Substitutions in a nanobody against a PucR helix-turn-helix protein

The target is a PucR C-terminal helix-turn-helix domain-containing protein from Streptomyces: MATQPLLLQSEPARSAPADRSAPVRPLLPGFVALAACAGPVAPTRSWAVLGVQAMGYTDHALTRVIGRFCGRGTMVRLNGGRGHVLAPAGDRQQALRLAHRMRTEFGDAVWISVTWRPYAELAGGVREAEDVLRVVCALGRQPGVHQLDDVAVELAVASNLEVSRRLAALIEPVVKRPELLRTLEALIAADGNRARAAADLIIHRSTIDYRLGRIEALTGHSPVRVRGLQTLCTALAAHALTRPRSASPSEA

The starting nanobody, numbered sequentially along its chain: QVQLVESGGGSVQAGGSLRLSCAASGTGGIIFGMGWFRQAPGKEREGVAALGLHSGNTYYADSVKGRFTVSLDNAKNTVYLQMNSLKPEDTALYYCAAARDNTYDYLKPENYDYWGQGTQVTVSA

The predicted pose of the binder on its target:
Amino acid sequence: MATQPLLLQSEPARSAPADRSAPVRPLLPGFVALAACAGPVAPTRSWAVLGVQAMGYTDHALTRVIGRFCGRGTMVRLNGGRGHVLAPAGDRQQALRLAHRMRTEFGDAVWISVTWRPYAELAGGVREAEDVLRVVCALGRQPGVHQLDDVAVELAVASNLEVSRRLAALIEPVVKRPELLRTLEALIAADGNRARAAADLIIHRSTIDYRLGRIEALTGHSPVRVRGLQTLCTALAAHALTRPRSASPSEA
Amino acid sequence: QVQLVESGGGSVQAGGSLRLSCAASGTGGIIFGMGWFRQAPGKEREGVAALGLHSGNTYYADSVKGRFTVSLDNAKNTVYLQMNSLKPEDTALYYCAAARDNTYDYLKPENYDYWGQGTQVTVSA
Repeated sequence: MATQPLLLQSEPARSAPADRSAPVRPLLPGFVALAACAGPVAPTRSWAVLGVQAMGYTDHALTRVIGRFCGRGTMVRLNGGRGHVLAPAGDRQQALRLAHRMRTEFGDAVWISVTWRPYAELAGGVREAEDVLRVVCALGRQPGVHQLDDVAVELAVASNLEVSRRLAALIEPVVKRPELLRTLEALIAADGNRARAAADLIIHRSTIDYRLGRIEALTGHSPVRVRGLQTLCTALAAHALTRPRSASPSEA
Repeated sequence: QVQLVESGGGSVQAGGSLRLSCAASGTGGIIFGMGWFRQAPGKEREGVAALGLHSGNTYYADSVKGRFTVSLDNAKNTVYLQMNSLKPEDTALYYCAAARDNTYDYLKPENYDYWGQGTQVTVSA
């Protein structure tokens, strides 16, 4: 090899061989390189994998915004203001920085899911990012950056229809009674602290105790015990999956 | 990725019954709905019957209410369409579809992400 210079195919120079575009060629079906981020593709071991859902953006507008800050090798698959972004990333922190930069560029108009995967696992990464995105949106979570750990319990429930439907049915009597629903939600927001929940609701301690007793009677689970509150919180998430999150007020 | 394979189509005389099956397979993914659609020659694809998977709610086009029933066998990962009292107007290519988004209108084809190849139903007068 003293006769074969290893440097022949080096980097920022254009000089990379014509077939150095391995990540572009059959990376995953439907992904395309952005014109703003096009260029020779070096072998890339690891990737940021993002799911994106943006309000008020066409695919063209999304692509244009992504192109303003994307790195070389970025690929997108967008349809109707949502889809996926694949970008080379040397570690998980780089992937997270990309997701947060995207959030900054879109503000409150975007839900983003992010994971970081080696090249061999890109299909699995896209599936994970998509599932996280769908569950986050179905639960009515705020726009922003989301990861699997943020919704792991809810995702597990969403993946098991028998459990999901049973839990949704379990909490239905509470959901149909607005004062009880508000009380349970306040208790969850207060990390199970009854005094704080009562203060947040502007009610007396005896009133919250009465309402929590009714919740237990209706569901068979005590909101003042850890196991009971866990079951009720999970049941609220399962119930949320039964109702559509419409972008149109006329469909509510 | 979800793959949908329909079966159970065929020819039947008016007043007869058919049961369509849609076997769902593929790697993980959250789906919120499954539906049956049909398209007769020269007509637009229309929603027939659908199921909200997490709610268990069923939805039917007015033209099939009382005659068709959609159901899910979760153990077999299969959605069924039982079609009774068939009419010549029911003749069409029937498609199974799956929605990754929760929606208020499961009978709109625009709300579906995965589609089967279709199975033909022919009802003779």

All structures and outcomes here come from computation, not from experiment.

1. The binder's Arg100, in CDR3, forms salt bridges with the target's Glu130 and Asp131, close to the like-charged Arg134. Does predicted binding get worse or better with R100K? Far worse, most likely. The variant has no reliable modelled placement. Lysine keeps the charge, so arginine's longer reach and broad guanidinium group probably matter at this acidic patch.

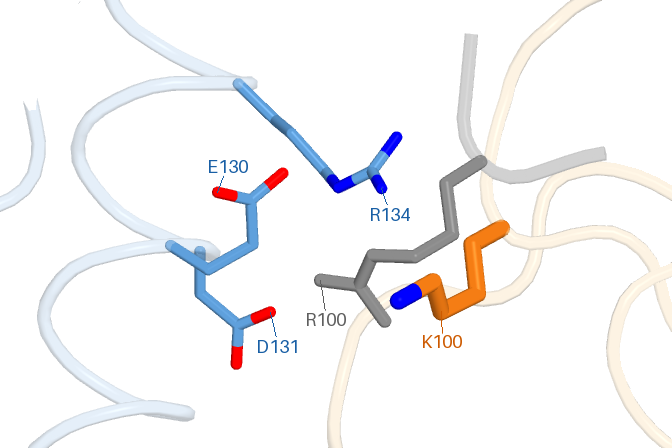
R100K beside target Glu130, Asp131 and Arg134, with the old side chain gray, the new one orange and target residues blue. Each close-up shows one of several predicted models, with close polar atoms joined by dashes; some don't hold up in repeat predictions, and the text doesn't count them.

2. The binder's Ser55, in CDR2, rests against the target's Thr242. Does S55A weaken the modelled interaction? Yes, it does. Alanine still touches Thr242, so the contacts do not explain the cost of removing the hydroxyl.

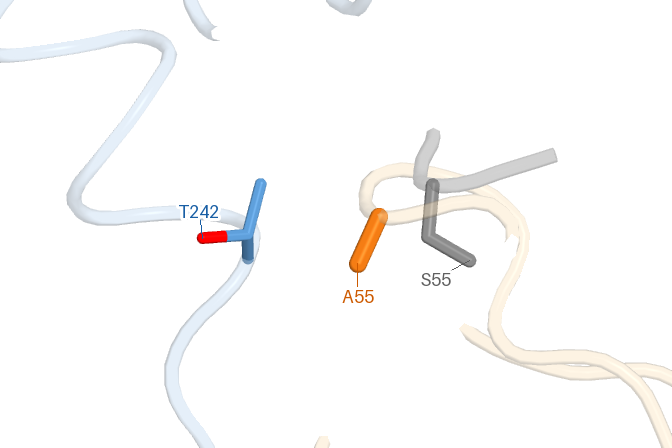
S55A beside target Thr242.

3. In CDR3, Asn102 hydrogen-bonds to the target's backbone at Leu241 and Arg243 and lies against Pro244. Is N102Y expected to increase affinity? No; a large decrease is expected. No dependable complex emerges. A bulky ring probably cannot reproduce the bonds that a compact amide makes so close to the target's backbone.

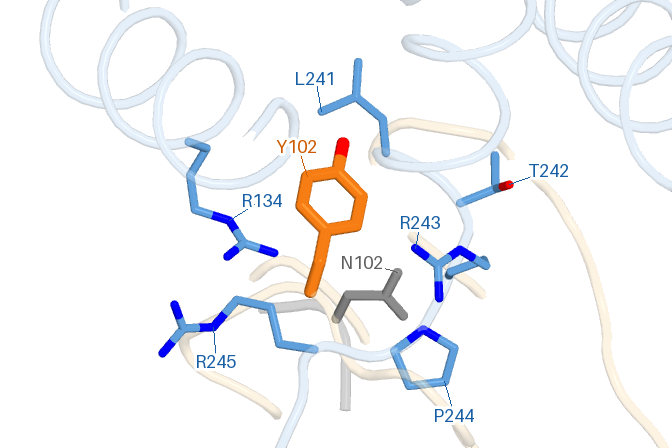
N102Y with target Arg134 and the stretch from Leu241 to Arg245.

4. Next along CDR3, Thr103 only grazes the target's Pro244. Is binding predicted to get worse or better with T103Y? Better, most likely. The binder shifts, and tyrosine lies along the target's Ser246, Ala247 and Ser248. The binder's Asn102 and Tyr104 gain backbone-to-backbone hydrogen bonds with Ser246, and its Arg100 meets the target's Arg134, although Ile30 loses hold of the target's Asp131. The larger side chain seems to secure this target loop alongside CDR3. T103Y is carried forward.

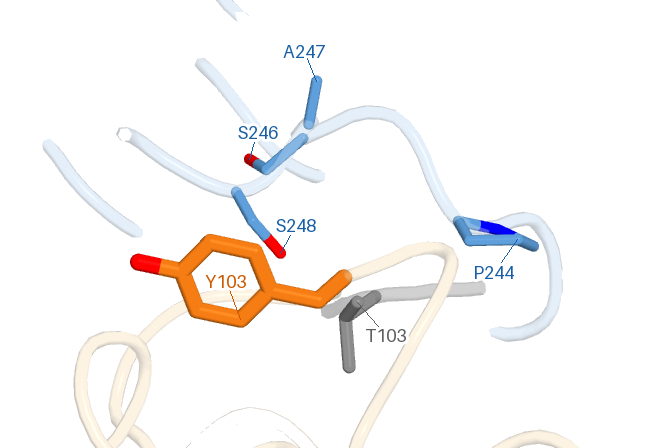
T103Y with target Pro244, Ser246, Ala247 and Ser248.

5. The binder's new Tyr103 covers target residues Ser246 to Ser248. Does Y103F weaken the predicted interaction? Yes, greatly. Phenylalanine merely brushes the target's Pro244, the backbone bonds to Ser246 disappear, and the binder's Glu110 leaves the target's Pro249. Only a hydroxyl has been removed, which suggests that it helps seat the ring.

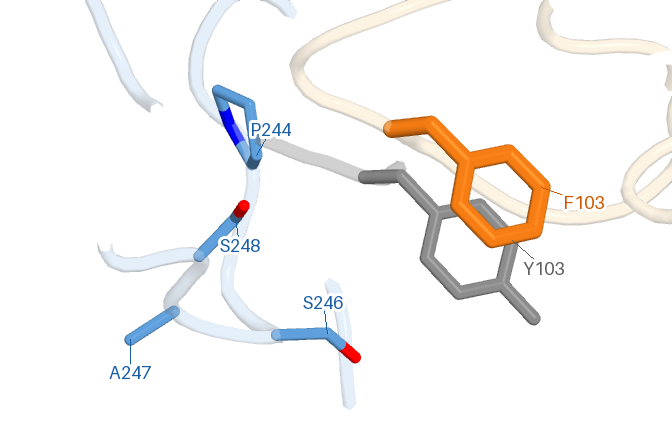
Y103F with target Pro244, Ser246, Ala247 and Ser248.

6. In CDR1, Ile30 touches Leu155 and Ala158 on a target helix. Is I30L expected to raise affinity? Yes, an increase is expected. Leucine contacts the target's Arg134, Val135 and Ala158 and restores a backbone hydrogen bond to Asp131. Elsewhere, the binder's Tyr103 gains a hydrogen bond to the target's Arg82, Arg100 escapes the nearby charge of the target's Arg134, and Phe32 loses contact with the target's Leu241. Branching farther from the backbone may fit better between these helices. I30L joins T103Y in the best design so far.

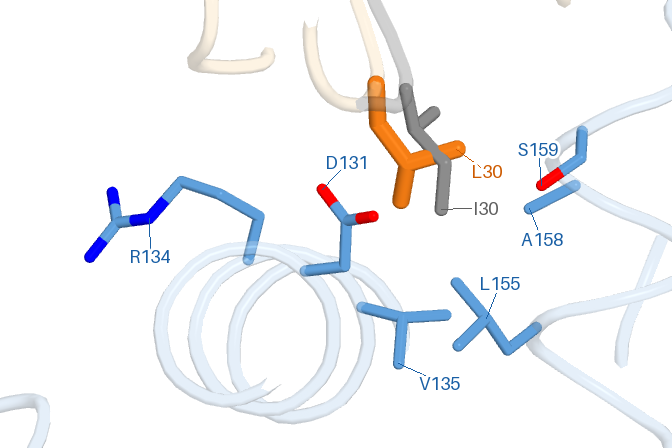
I30L among target Asp131, Arg134, Val135, Leu155, Ala158 and Ser159.

7. Leu53, in CDR2, makes a hydrophobic contact with the target's Leu161. Does modelled binding get worse or better with L53F? Much worse, most likely. The binder can no longer be placed with confidence. Both side chains are nonpolar, so the ring's size or flat shape is the likely problem.

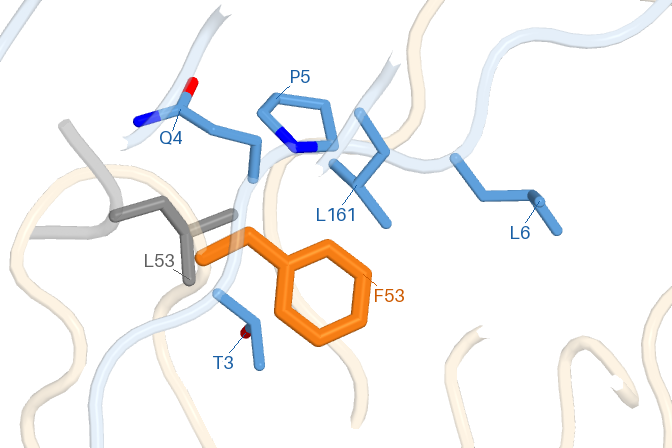
L53F with target Leu161 and residues Thr3 to Leu6.

8. Phe32, in CDR1, sits against the target's Ala138. Is F32L predicted to weaken the interaction? Yes, severely. The arrangement of the complex becomes uncertain. Leucine may be too small to fill the space over alanine, or the ring may support the binder's own loops.

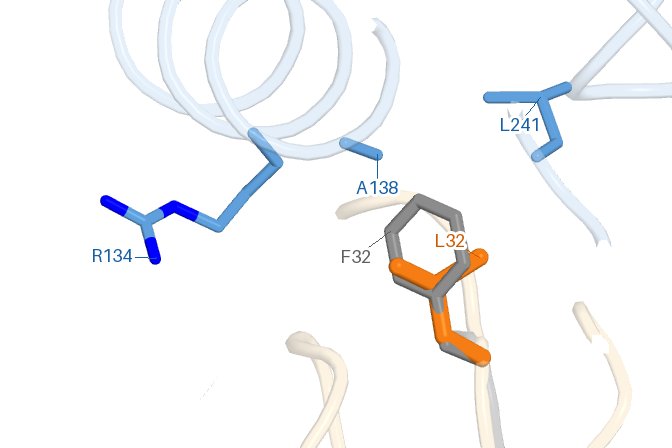
F32L laid onto the earlier design's pose, with target Arg134, Ala138 and Leu241.

9. Asn111, in CDR3, touches and hydrogen-bonds to the target's Ser248. Is N111R expected to increase affinity? No; a decrease is expected. Arginine forms a salt bridge with the target's Glu251 as the binder shifts, and Leu53 gains a backbone bond to the target's Arg165. However, Asn102 loses its backbone bonds to the target's Arg245 and Ser246, and Leu30 loses its bond to the target's Asp131. The new charge pair apparently cannot make up for these losses.

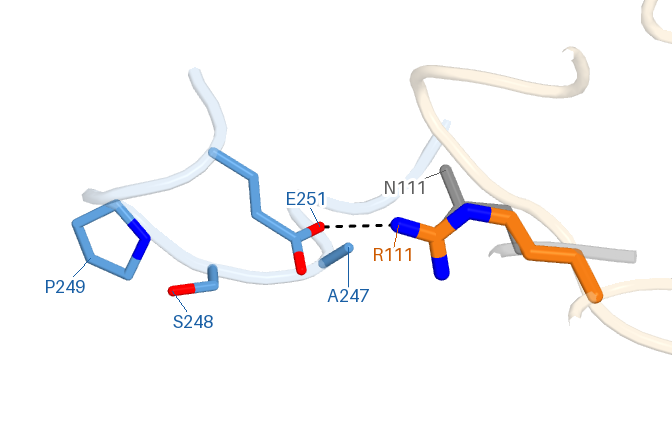
N111R with target Ala247, Ser248, Pro249 and Glu251.

10. Tyr104, in CDR3, lies along the target's Pro244, Arg245 and Ser246, pairing backbones with Ser246. Does predicted binding get worse or better with Y104D? Worse, most likely. The binder moves, and aspartate keeps only the Pro244 contact. Its neighbours also suffer: Asn102, Tyr103 and Asn111 lose packing with the target's Pro244, Ala247 and Ser248, respectively. A broad ring seems to support this loop better than a short acid, despite the nearby arginine.

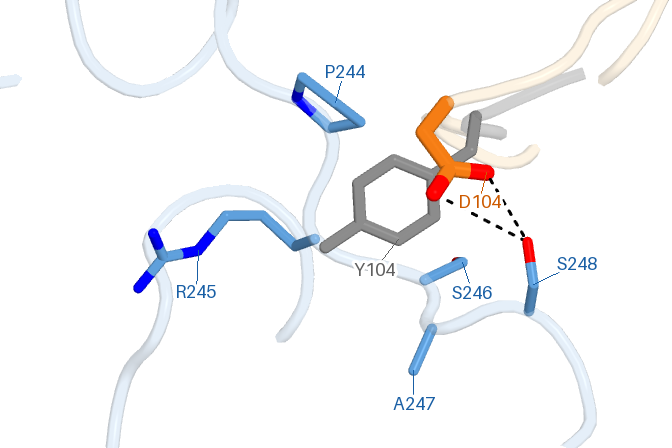
Y104D with target residues Pro244 to Ser248.

11. His54, in CDR2, nestles among the target's Ala158, Leu161, Leu241 and Thr242 and hydrogen-bonds to Ser164. Does H54Y weaken the modelled interaction? No, it is predicted to tighten. Tyrosine touches all these residues and trades the Ser164 bond for one to the backbone of Ala158, while the binder's Leu53 gains a backbone bond to the target's Arg165. The larger ring probably fills this mostly nonpolar pocket better, with its hydroxyl reaching a polar partner. H54Y is kept alongside I30L and T103Y.

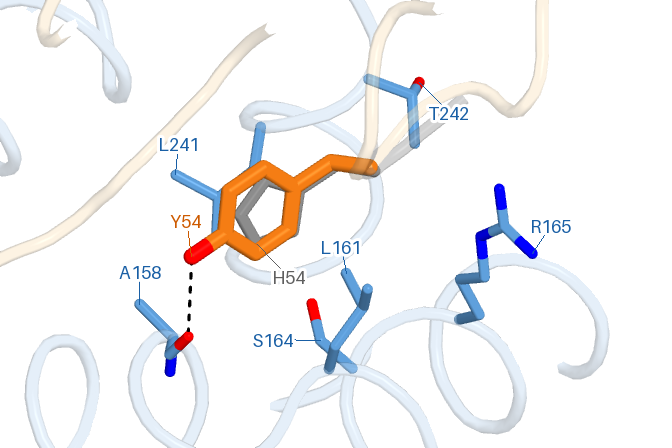
H54Y among target Ala158, Leu161, Ser164, Arg165, Leu241 and Thr242.

12. Glu110, in CDR3, touches the target's Ser248 and Pro249 and hydrogen-bonds to the side chain and backbone of Ser250. Is E110I expected to increase affinity? No; essentially no change is expected. Isoleucine retains only the Pro249 contact. These bonds near the target's chain end may be worth little, or nonpolar contact may offset their loss. Glu110 stays.

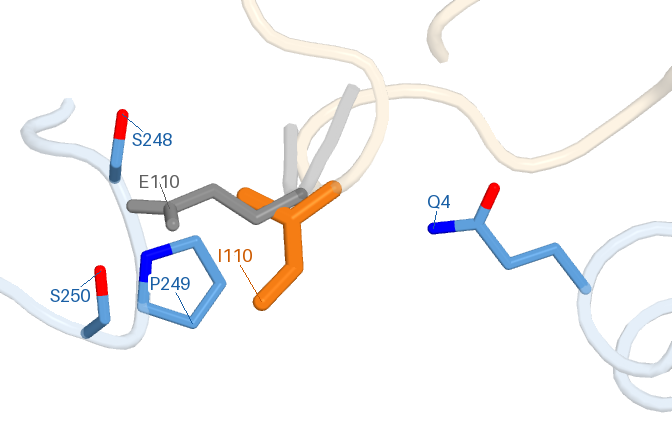
E110I with target Gln4, Ser248, Pro249 and Ser250.

13. The binder's Asn102 still bonds to the target's Leu241 and Arg243 and touches Pro244, and it now pairs backbones with Arg245 and Ser246. Is binding predicted to get worse or better with N102E? Far worse, most likely. No trustworthy placement is found. Glutamate is longer and cannot donate side-chain hydrogen bonds to backbone carbonyls. Together with the tyrosine result, this suggests that the site needs asparagine's size and bonding pattern.

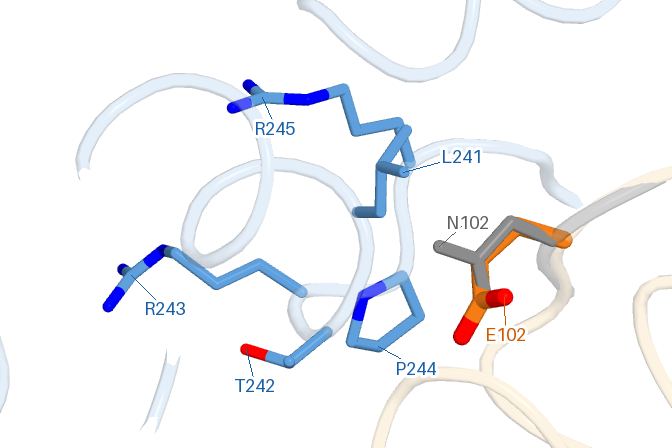
N102E laid onto the earlier design's pose, with target residues Leu241 to Arg245.

14. The binder's Tyr103 hydrogen-bonds to the target's Arg82 and covers Ser246 to Ser248. Does Y103E weaken the predicted interaction? Yes, it does. The binder shifts, and glutamate just skims the target's Pro244 and Arg245, forming no salt bridge with Arg82. Asn102 loses its backbone pairing with the target loop, and Tyr104 loses contact with Arg245 there. Negative charge appears to be a poor replacement for tyrosine's reach and surface.

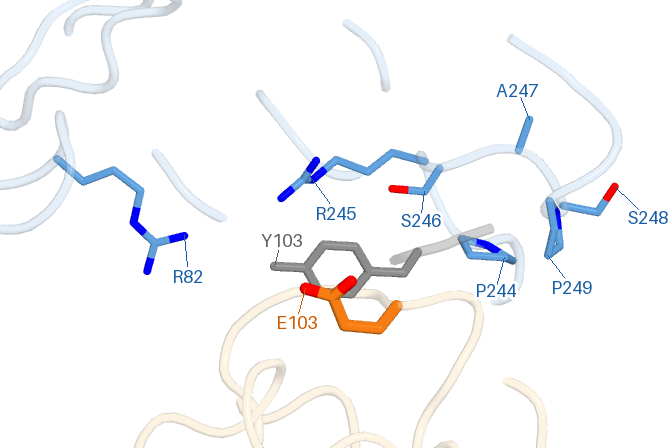
Y103E with target Arg82 and residues Pro244 to Pro249.

15. Gly28, in CDR1, makes only glancing contact with the target's Arg127. Is G28Q expected to raise affinity? No; a steep decrease is expected. The variant gives no convincing complex, which so light a contact does not explain. The loop may need glycine's backbone freedom or lack room for a side chain.

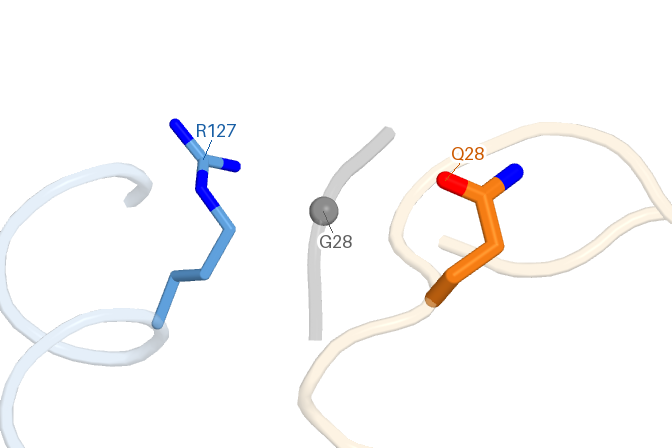
G28Q laid onto the earlier design's pose, with target Arg127.

16. With Leu30 and Tyr54 in place, the binder's Tyr103 links the target's Arg82 to the Ser246 to Ser248 stretch. Does predicted binding get worse or better with Y103F in this setting? Far worse again, most likely. Phenylalanine cannot bond to Arg82 and hardly reaches the target's Pro244, while the binder's Tyr104 loses the target's Arg245 and Ser246. As in trials 10 and 14, Phe32 regains the target's Leu241 without rescuing the design. Position 103 seems to need both ring and hydroxyl.

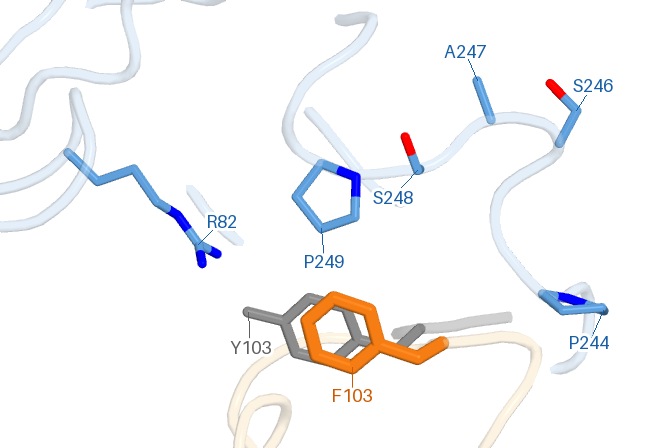
Y103F with target Arg82, Pro244 and residues Ser246 to Pro249.

The best design overall carries I30L, H54Y and T103Y, has a confidently modelled interface, and is predicted to bind far better than the starting nanobody: QVQLVESGGGSVQAGGSLRLSCAASGTGGLIFGMGWFRQAPGKEREGVAALGLYSGNTYYADSVKGRFTVSLDNAKNTVYLQMNSLKPEDTALYYCAAARDNYYDYLKPENYDYWGQGTQVTVSA

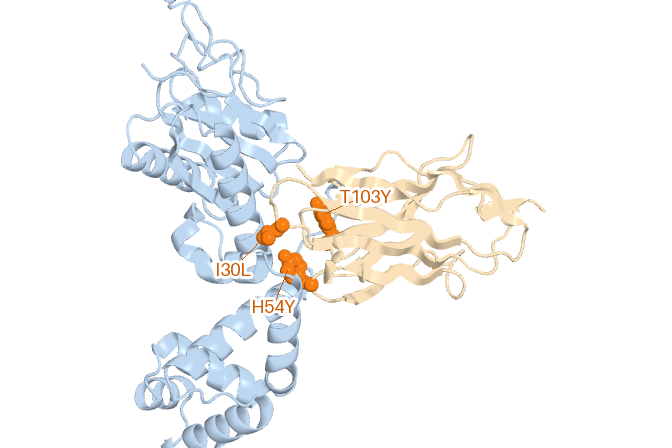
The final complex, with the target pale blue, the binder pale orange and the side chains that differ from the start as orange spheres.

Against the target's helices, the predictions favor closely fitted hydrophobic side chains on the binder: leucine at 30 by Val135 and Ala158, phenylalanine at 32 over Ala138, leucine at 53 against Leu161, and tyrosine at 54, bonding to the backbone of Ala158. They also favor keeping glycine at 28, serine at 55 and arginine at 100, opposite the target's Glu130. The binder's Asp101 pairs with the target's Arg82 and Arg134, though no trial tests it.

Along the target's C-terminal loop, the predictions favor asparagine at binder position 102 for bonding to the backbone, tyrosines at 103 and 104 for covering the loop, and asparagine at 111 beside the target's Ser248. Position 110 tolerates either glutamate or isoleucine. They disfavor acids at 102 to 104, a bulky ring at 102, removal of the Tyr103 hydroxyl, and a new salt bridge that comes at the cost of backbone pairing. Even the conservative-looking R100K, L53F and F32L are best avoided, since this modelled interface appears to depend on shape as much as on charge or hydrophobicity.